# Designing a minibinder for a discoidin domain protein

The surface this binder covers, on a discoidin domain-containing protein from Actinomycetes, is made of two stretches of beta strand and their neighboring loops. It offers backbone for hydrogen bonding and a mix of hydrophobic and polar side chains.

Target sequence: MAANAVDGDANTYWESTDNAFPQTFTLDLGSSTAVGKLVMLLPPSTSWGARTQTLSVLDSTDGSSYSTLVPSATYSFDPNTGNTATITLPAGTTTRYLQLTFTANSAWPAGQLSELQAYAP

Starting binder, 63 residues: ELLFRLQIRRAEDGRYRFRVQPAGEAPLIVEASAIDDADDAEVTVVAELGSGQRVTFRYRRRR

Folding the sequences together gives this model.
């Protein structure tokens, strides 16, 4: 169950800006951090039907110069398995900044993300 | 090992609310500035984890 912790009821809010590809989500981890994978989630409700999103992951040590960490790929989100997609980062990844750049979505004209989890190697 | 979870929510008034939960800790609730549709400006959220590490989430769409 998605938590209803914000505004009392609307616990599965989703950011959508139509027709605004590419969309970037930048994460500043605050310091150089070892990261093994990222897990992306959409709301697990079946009203959030299966879709794909195409995105790449870039990294940076200074927040200005970014290199491709994970090349653009298409990730499947299936509500029957929790609307979850995993990005495995290259072994040895240690970085301060991560940037997800969304370029396509099969179901909506925007990048969509309800939750991002980061895991140590 | 989970380092943290960042949950992204949008309230009825269009403001984004973020929950950052480091592993084994209570979540921090952080409100971003409201996103007006005028310029699709960058939304920046900073949350400090229990370890002292600060996580900044930035959303920006192409203008």
């Amino acid at each position: 169950m998605a938590a209803n912790a914000v505004d009392g009821d609307a616990n599965t809010y989703w950011e959508s800006t139509d027709n605004a590809f590419p969309q970037t989500f930048t994460l500043d981890l605050g310091s150089s951090t070892a990261v093994g994978k990222l897990v992306m989630l959409l709301p697990p409700s079946t009203s959030w039907g299966a879709r794909t999103q195409t995105l790449s992951v870039l990294d940076s040590t200074d927040g200005s110069s970014y290199s491709t960490l994970v090349p653009s790929a298409t990730y499947s989100f299936d509500p029957n398995t929790g609307n979850t997609a995993t990005i495995t980062l290259p072994a040895g990844t240690t970085t301060r900044y991560l940037q997800l750049t969304f370029t396509a979505n099969s179901a909506w004209p925007a990048g969509q993300l309800s939750e991002l989890q980061a895991y140590a190697p | 090992e989970l380092l943290f979870r960042l949950q992204i929510r949008r309230a009825e008034d269009g403001r984004y609310r973020f929950r950052v939960q480091p592993a084994g800790e209570a979540p921090l609730i952080v409100e971003a500035s409201a996103i007006d549709d005028a310029d699709d400006a960058e939304v920046t959220v900073v949350a400090e984890l229990g370890s002292g590490q600060r996580v900044t989430f930035r959303y920006r769409r192409r203008r």

The binder's first strand pairs with the target around Ser114 to Ala118, and its fifth strand runs along target Thr26 to Gly30. All structures and outcomes here are computed predictions, not experimental measurements. Each step mutates the baseline, meaning the best binder so far.

1. What happens with Leu2 to His, Ala11 to Trp and Arg19 to Phe? Leu2, in the binder's opening loop, rests on target Gln117 and Tyr119, while the other two only graze the target. The variant is predicted to bind more weakly. It has no reliable placement, and no single mutation can be blamed.

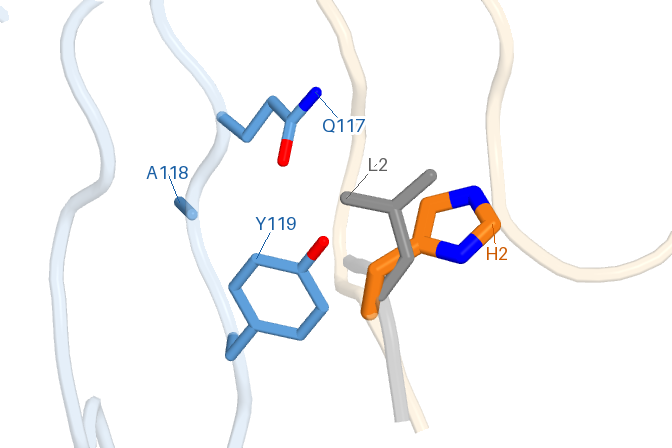
Binder Leu2 to His near target Gln117 and Tyr119, with the old side chain gray, the new one orange and target residues blue. The close-ups each come from a single predicted structure, whose polar contacts are dashed; the text counts only contacts that most of the models share.

2. How does the first strand respond to Arg5 to Glu, Ile8 to Val and Arg9 to Met? Arg5 forms a salt bridge with target Glu115, while Ile8 and Arg9 lie against target Leu113 and Thr12, respectively. The calculation disfavors the trio and finds no trustworthy arrangement. Repulsion between Glu5 and target Glu115 is one plausible contributor.

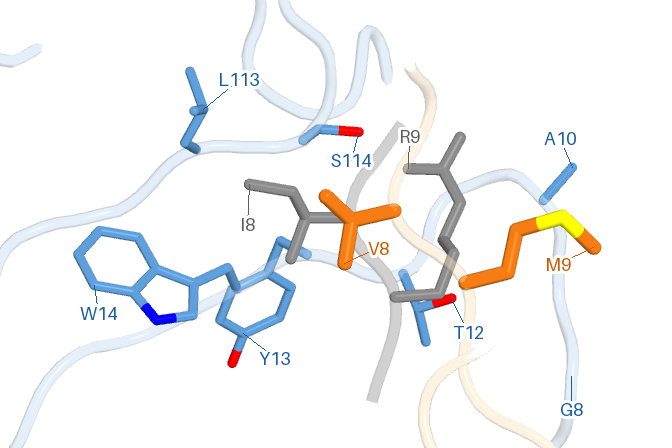
Binder Ile8 to Val and Arg9 to Met near target Thr12, Leu113 and Ser114.

3. What does Phe4 to Gln do alone? This first-strand ring sits against target Leu29 and Ala118. Predicted binding weakens, and the binder's position becomes uncertain. A polar amide probably suits this hydrophobic patch poorly.

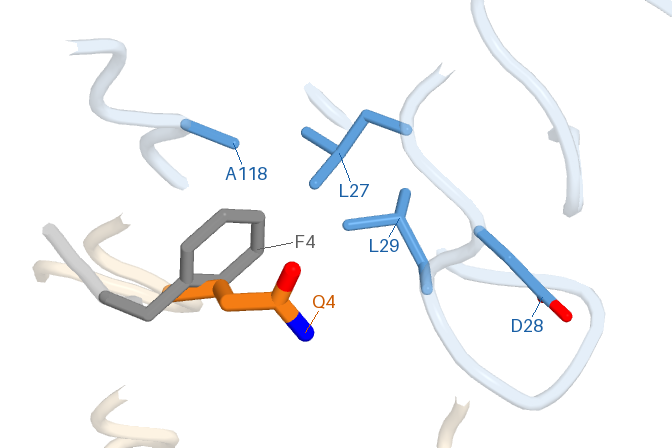
Binder Phe4 to Gln beside target Leu27, Leu29 and Ala118.

4. What about Leu2 to Gln, Tyr59 to Asn and Arg62 to Val? Leu2 contacts target Gln117 and Tyr119, and Arg62 skims a target loop. Tyr59, in the fifth strand, leans on target Phe25 and hydrogen bonds to target Gln23. This set is disfavored, with no dependable model of the complex. Lost hydrophobic contact at position 2 or 59 may contribute.

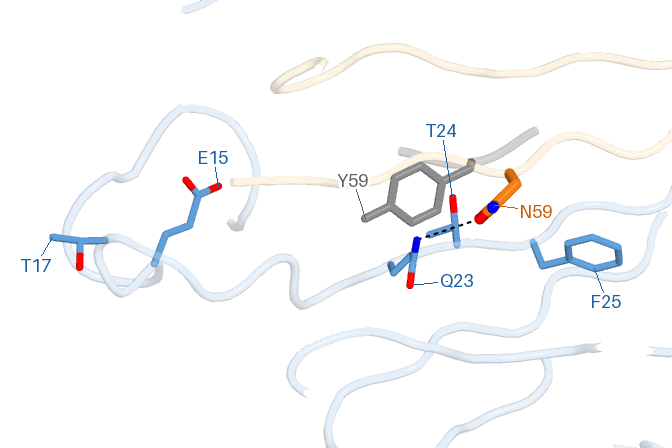
Binder Tyr59 to Asn near target Gln23 and Phe25.

5. Does Tyr59 to Phe make a difference? It removes just the hydroxyl from the residue that bonds to target Gln23. Predicted binding is about the same, so the baseline stays. The bond disappears, but the ring meets target Trp14 as well as Phe25, suggesting that the hydroxyl is dispensable.

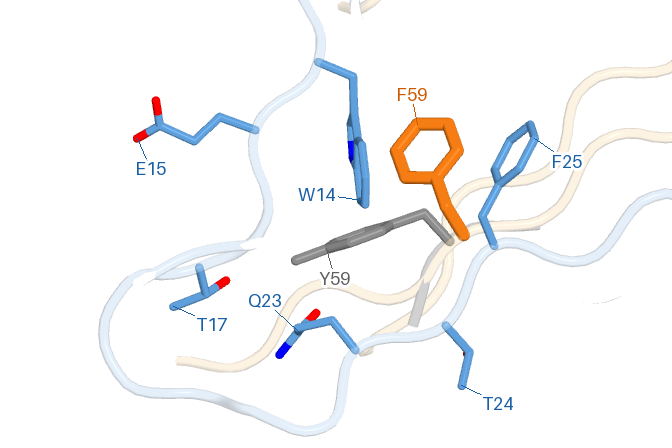
Binder Tyr59 to Phe among target Trp14, Gln23 and Phe25.

6. What comes of Glu12 to Arg, Asp40 to Asn and Arg60 to Met? Glu12 brushes target Asp7, Arg60 brushes target Gln23 and Thr24, and Asp40 has no steady partner. The calculation has no real preference, and none is kept. Asn40 hydrogen bonds to target Thr17 and Met60 pairs with the backbone of target Thr24, so new bonds need not bring a net gain.

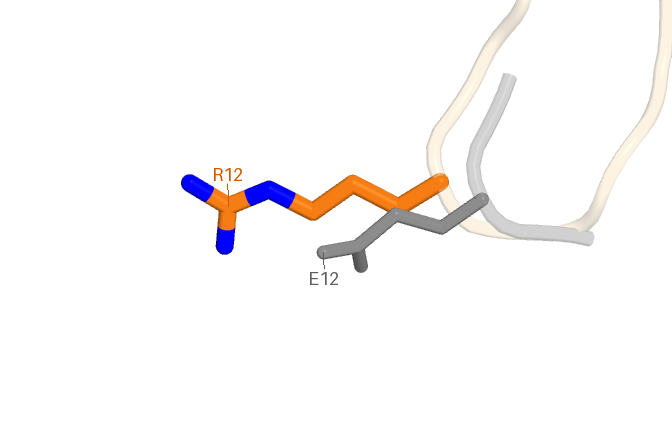
Binder Glu12 to Arg, with no target residue near enough to draw.

7. How do Leu3 to Tyr, Arg19 to Met and Gln53 to Ser fare? Leu3 covers target Ala118 to Ala120, Arg19 grazes target Val6, and Gln53 hydrogen bonds to target Thr33 and the Leu29 backbone. The prediction hardly moves, leaving the baseline in place. Tyr3 adds contacts with target Thr33 and Ala34 while Met19 and Ser53 lose touch, so gains and losses may cancel.

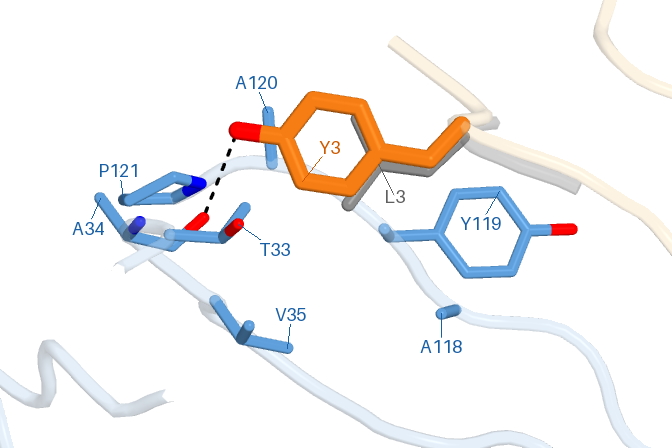
Binder Leu3 to Tyr near target Thr33, Ala34 and Tyr119.

8. What is the effect of Asp40 to Tyr, Tyr59 to His and Arg62 to Ile? Of these, only Tyr59 is firmly engaged, at target Gln23 and Phe25. The variant is predicted to bind about as well and is set aside. His59 lies against target Ser16 instead, hinting that this position has some latitude.

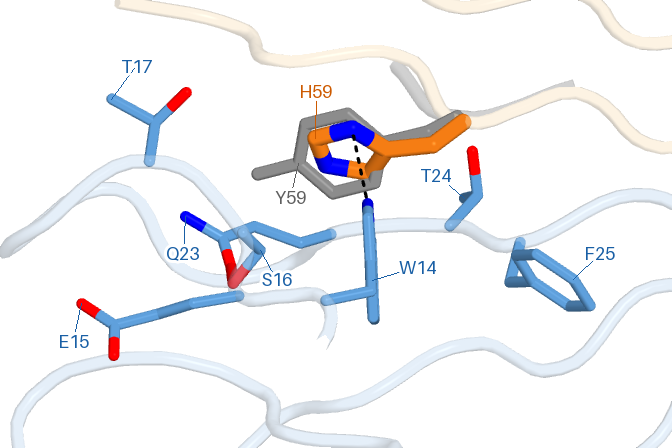
Binder Tyr59 to His near target Ser16, Gln23 and Phe25.

9. What follows from Phe4 to Leu, Gln53 to Arg and Arg60 to Pro? Phe4 and Gln53 both contact target Leu29, and Arg60 only just reaches target Gln23 and Thr24. This design is predicted to bind more tightly, and all three mutations enter the baseline. Leu4 settles against target Leu27 and Pro60 against target Gln23, although position 53 loses its hydrogen bonds. Elsewhere, binder Leu3 reaches target Val35 and binder Tyr16 bonds to the backbone of target Glu15. Better nonpolar fit may be responsible, but the credit belongs to the set.

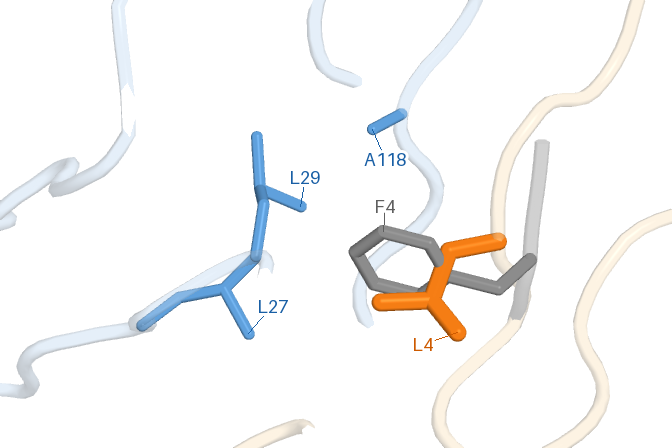
Binder Phe4 to Leu beside target Leu27, Leu29 and Ala118.

10. Does Arg61 to Lys matter? This loop arginine lightly touches target Thr17. Computed binding is essentially unchanged, so arginine stays. Lys61 makes a backbone hydrogen bond to that threonine, while binder Arg62 leaves target Ser16, perhaps an even trade.

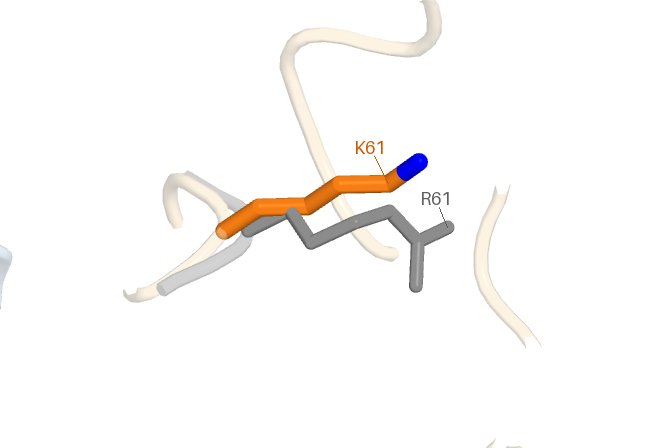
Binder Arg61 to Lys, with no target residue close enough to show.

11. Where do Leu4 to Ala, Arg10 to Glu and Tyr16 to Arg lead? Leu4 contacts target Leu27, Arg10 pairs with the backbone of target Asn11, and Tyr16, in the second strand, engages target Trp14 and Glu15. The calculation strongly disfavors the combination. All those contacts vanish, and binder Ile8 comes away from target Phe25 and Leu113. Reduced hydrophobic burial is a likely factor, though the mutations cannot be separated.

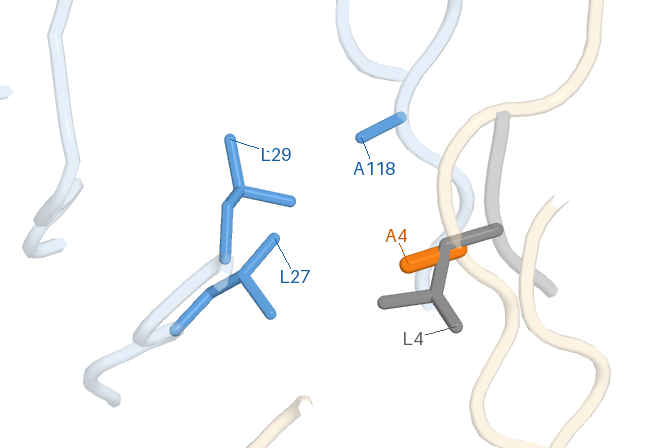
Binder Leu4 to Ala beside target Leu27, Leu29 and Ala118.

12. What does Leu6 to Lys do in the middle of the first strand? Leu6 rests on target Phe25 and pairs with the backbone of target Leu116. The mutant is predicted to bind far more weakly and cannot be placed reliably. The likely cost is putting a charge into a hydrophobic contact.

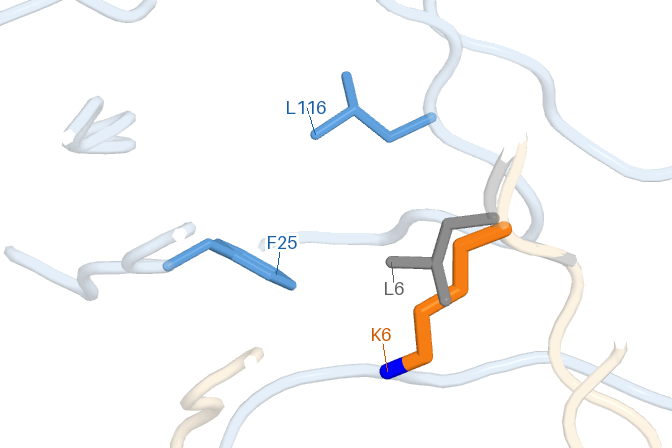
Binder Leu6 to Lys next to target Phe25 and Leu116.

13. And Arg10 to Asn, farther along that strand? Arg10 lies against target Asn11, with their backbones hydrogen bonded. Predicted binding falls sharply, and no convincing complex emerges. Arginine's reach or positive charge may matter here.

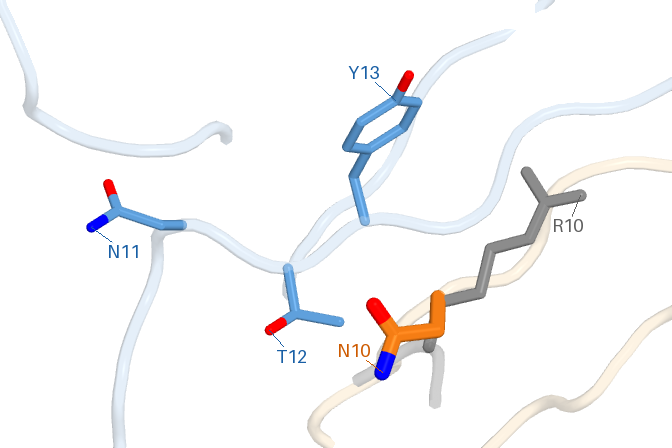
Binder Arg10 to Asn near target Asn11, Thr12 and Tyr13.

14. What happens with Asp40 to Ser? This loop residue has no lasting contact with the target. The mutant is predicted to bind far more tightly and becomes the baseline. Ser40 has no steady contact either, but the binder shifts. Its fifth strand now pairs two residues earlier along the target, with binder Arg54 opposite target Asp28. Binder Arg53 and Val55 meet target Leu29 and Phe25, respectively, while binder Leu4 leaves target Leu27. The contacts do not explain how serine brings this about.

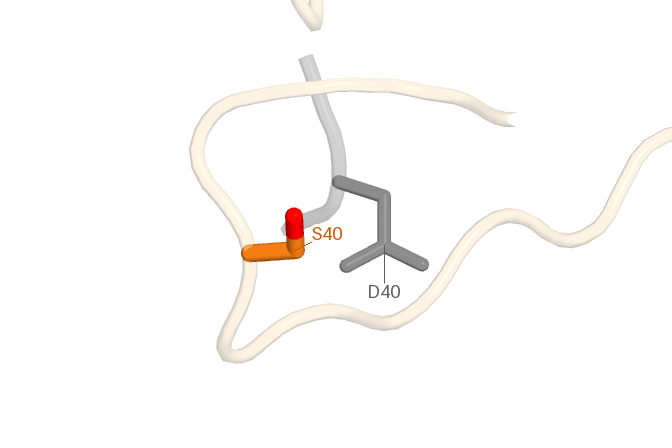
Binder Asp40 to Ser, with the old binder laid onto the new pose and no target residue near enough to draw.

15. How do Arg10 to Glu, Tyr16 to Phe and Glu31 to Pro compare? Arg10 now only grazes target Ala3, Asn11 and Tyr13. Tyr16 rests on target Tyr13 and bonds to its backbone, and Glu31 has no steady target partner. The set is heavily disfavored by the calculation. Phe16 keeps the ring contact without the bond, and the binder shifts, losing its new fifth-strand contacts. Proline might also disturb the binder's third strand.

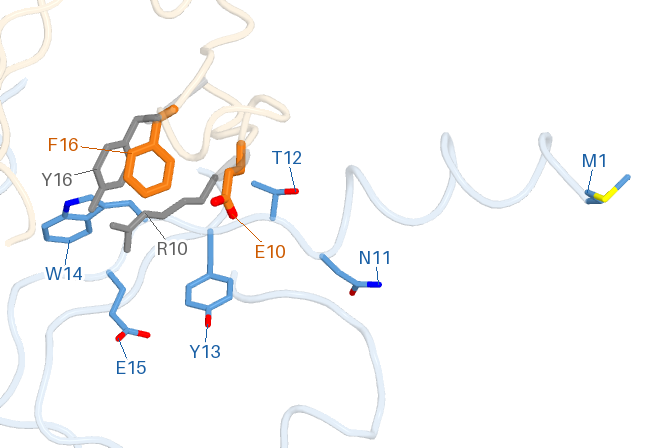
Binder Arg10 to Glu and Tyr16 to Phe near target Asn11, Thr12 and Tyr13.

16. What about Ile8 to Val, Arg58 to Ser and Arg62 to Met? Ile8 nestles among target Thr12, Phe25 and Leu113, Arg58 pairs with the backbone of target Thr24, and Arg62 forms a salt bridge with target Asp18. Much weaker binding is predicted. Val8 loses target Phe25 and Leu113 while finding other neighbors, the salt bridge goes, and Ser58 slips to target Thr26. Any of these could contribute, and as in step 2, valine is not tested alone.

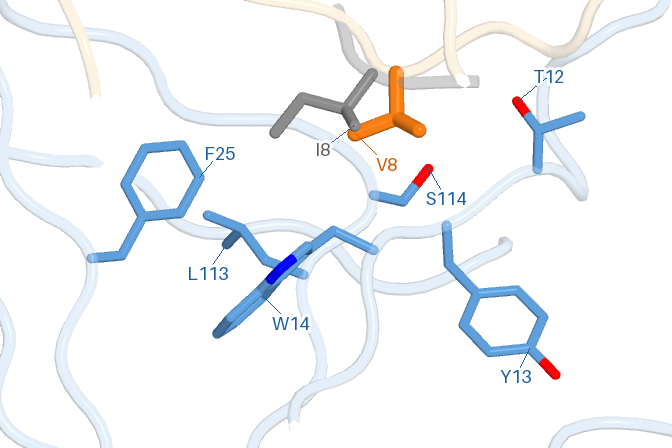
Binder Ile8 to Val among target Thr12, Trp14, Phe25 and Leu113.

17. What does Arg10 to Glu do by itself? The arginine makes only glancing contact around target Asn11. The mutant is predicted to bind more weakly, though the drop is smaller than in step 15, which suggests that the other mutations there add harm. Glu10 skims target Thr12, and the binder shifts and again loses the fifth-strand contacts gained in step 14. Charge reversal may unsettle that arrangement, but the local contacts are too faint to explain it.

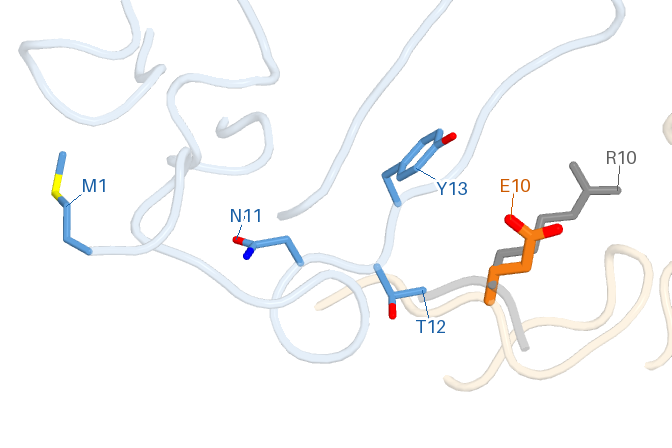
Binder Arg10 to Glu near target Asn11, Thr12 and Tyr13.

The best design overall comes from step 14. It carries Phe4 to Leu, Asp40 to Ser, Gln53 to Arg and Arg60 to Pro, and is predicted to bind far more tightly than the start, with a confidently modelled interface.

Final binder: ELLLRLQIRRAEDGRYRFRVQPAGEAPLIVEASAIDDADSAEVTVVAELGSGRRVTFRYPRRR

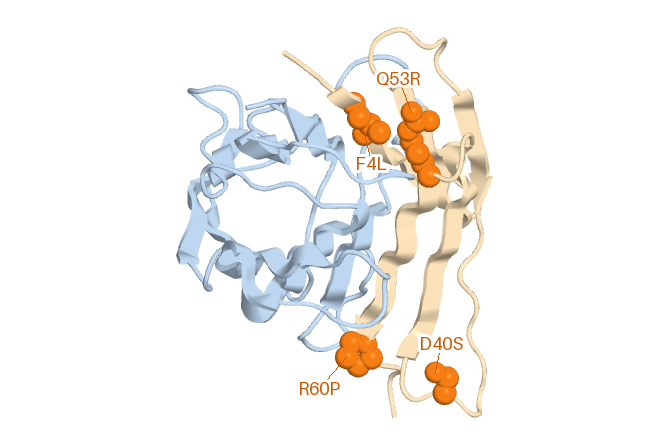
The final complex, with the target pale blue, the binder pale orange and side chains that differ from the start as orange spheres.

For this target, the predictions favor a binder that pairs backbones along both stretches: its first strand with target Ser114, Leu116 and Ala118, and its fifth with target Thr24, Thr26 and Asp28. Hydrophobic side chains accompany that pairing. Binder Leu6, Ile8, Val55 and Phe57 gather around target Phe25, binder Leu2 and Leu3 cover target Tyr119, and position 4 appears to need a sizable nonpolar residue. Aromatic rings at binder positions 16 and 59 meet target Tyr13 and Trp14, while binder Arg5 and Arg62 complement target Glu115 and Asp18.

The predictions also favor arginine at binder position 10 and serine at 40, despite their having little or no direct contact. The clearest things to avoid, each disfavored on its own, are a polar glutamine at position 4, a charged lysine at 6, and asparagine or glutamate at 10.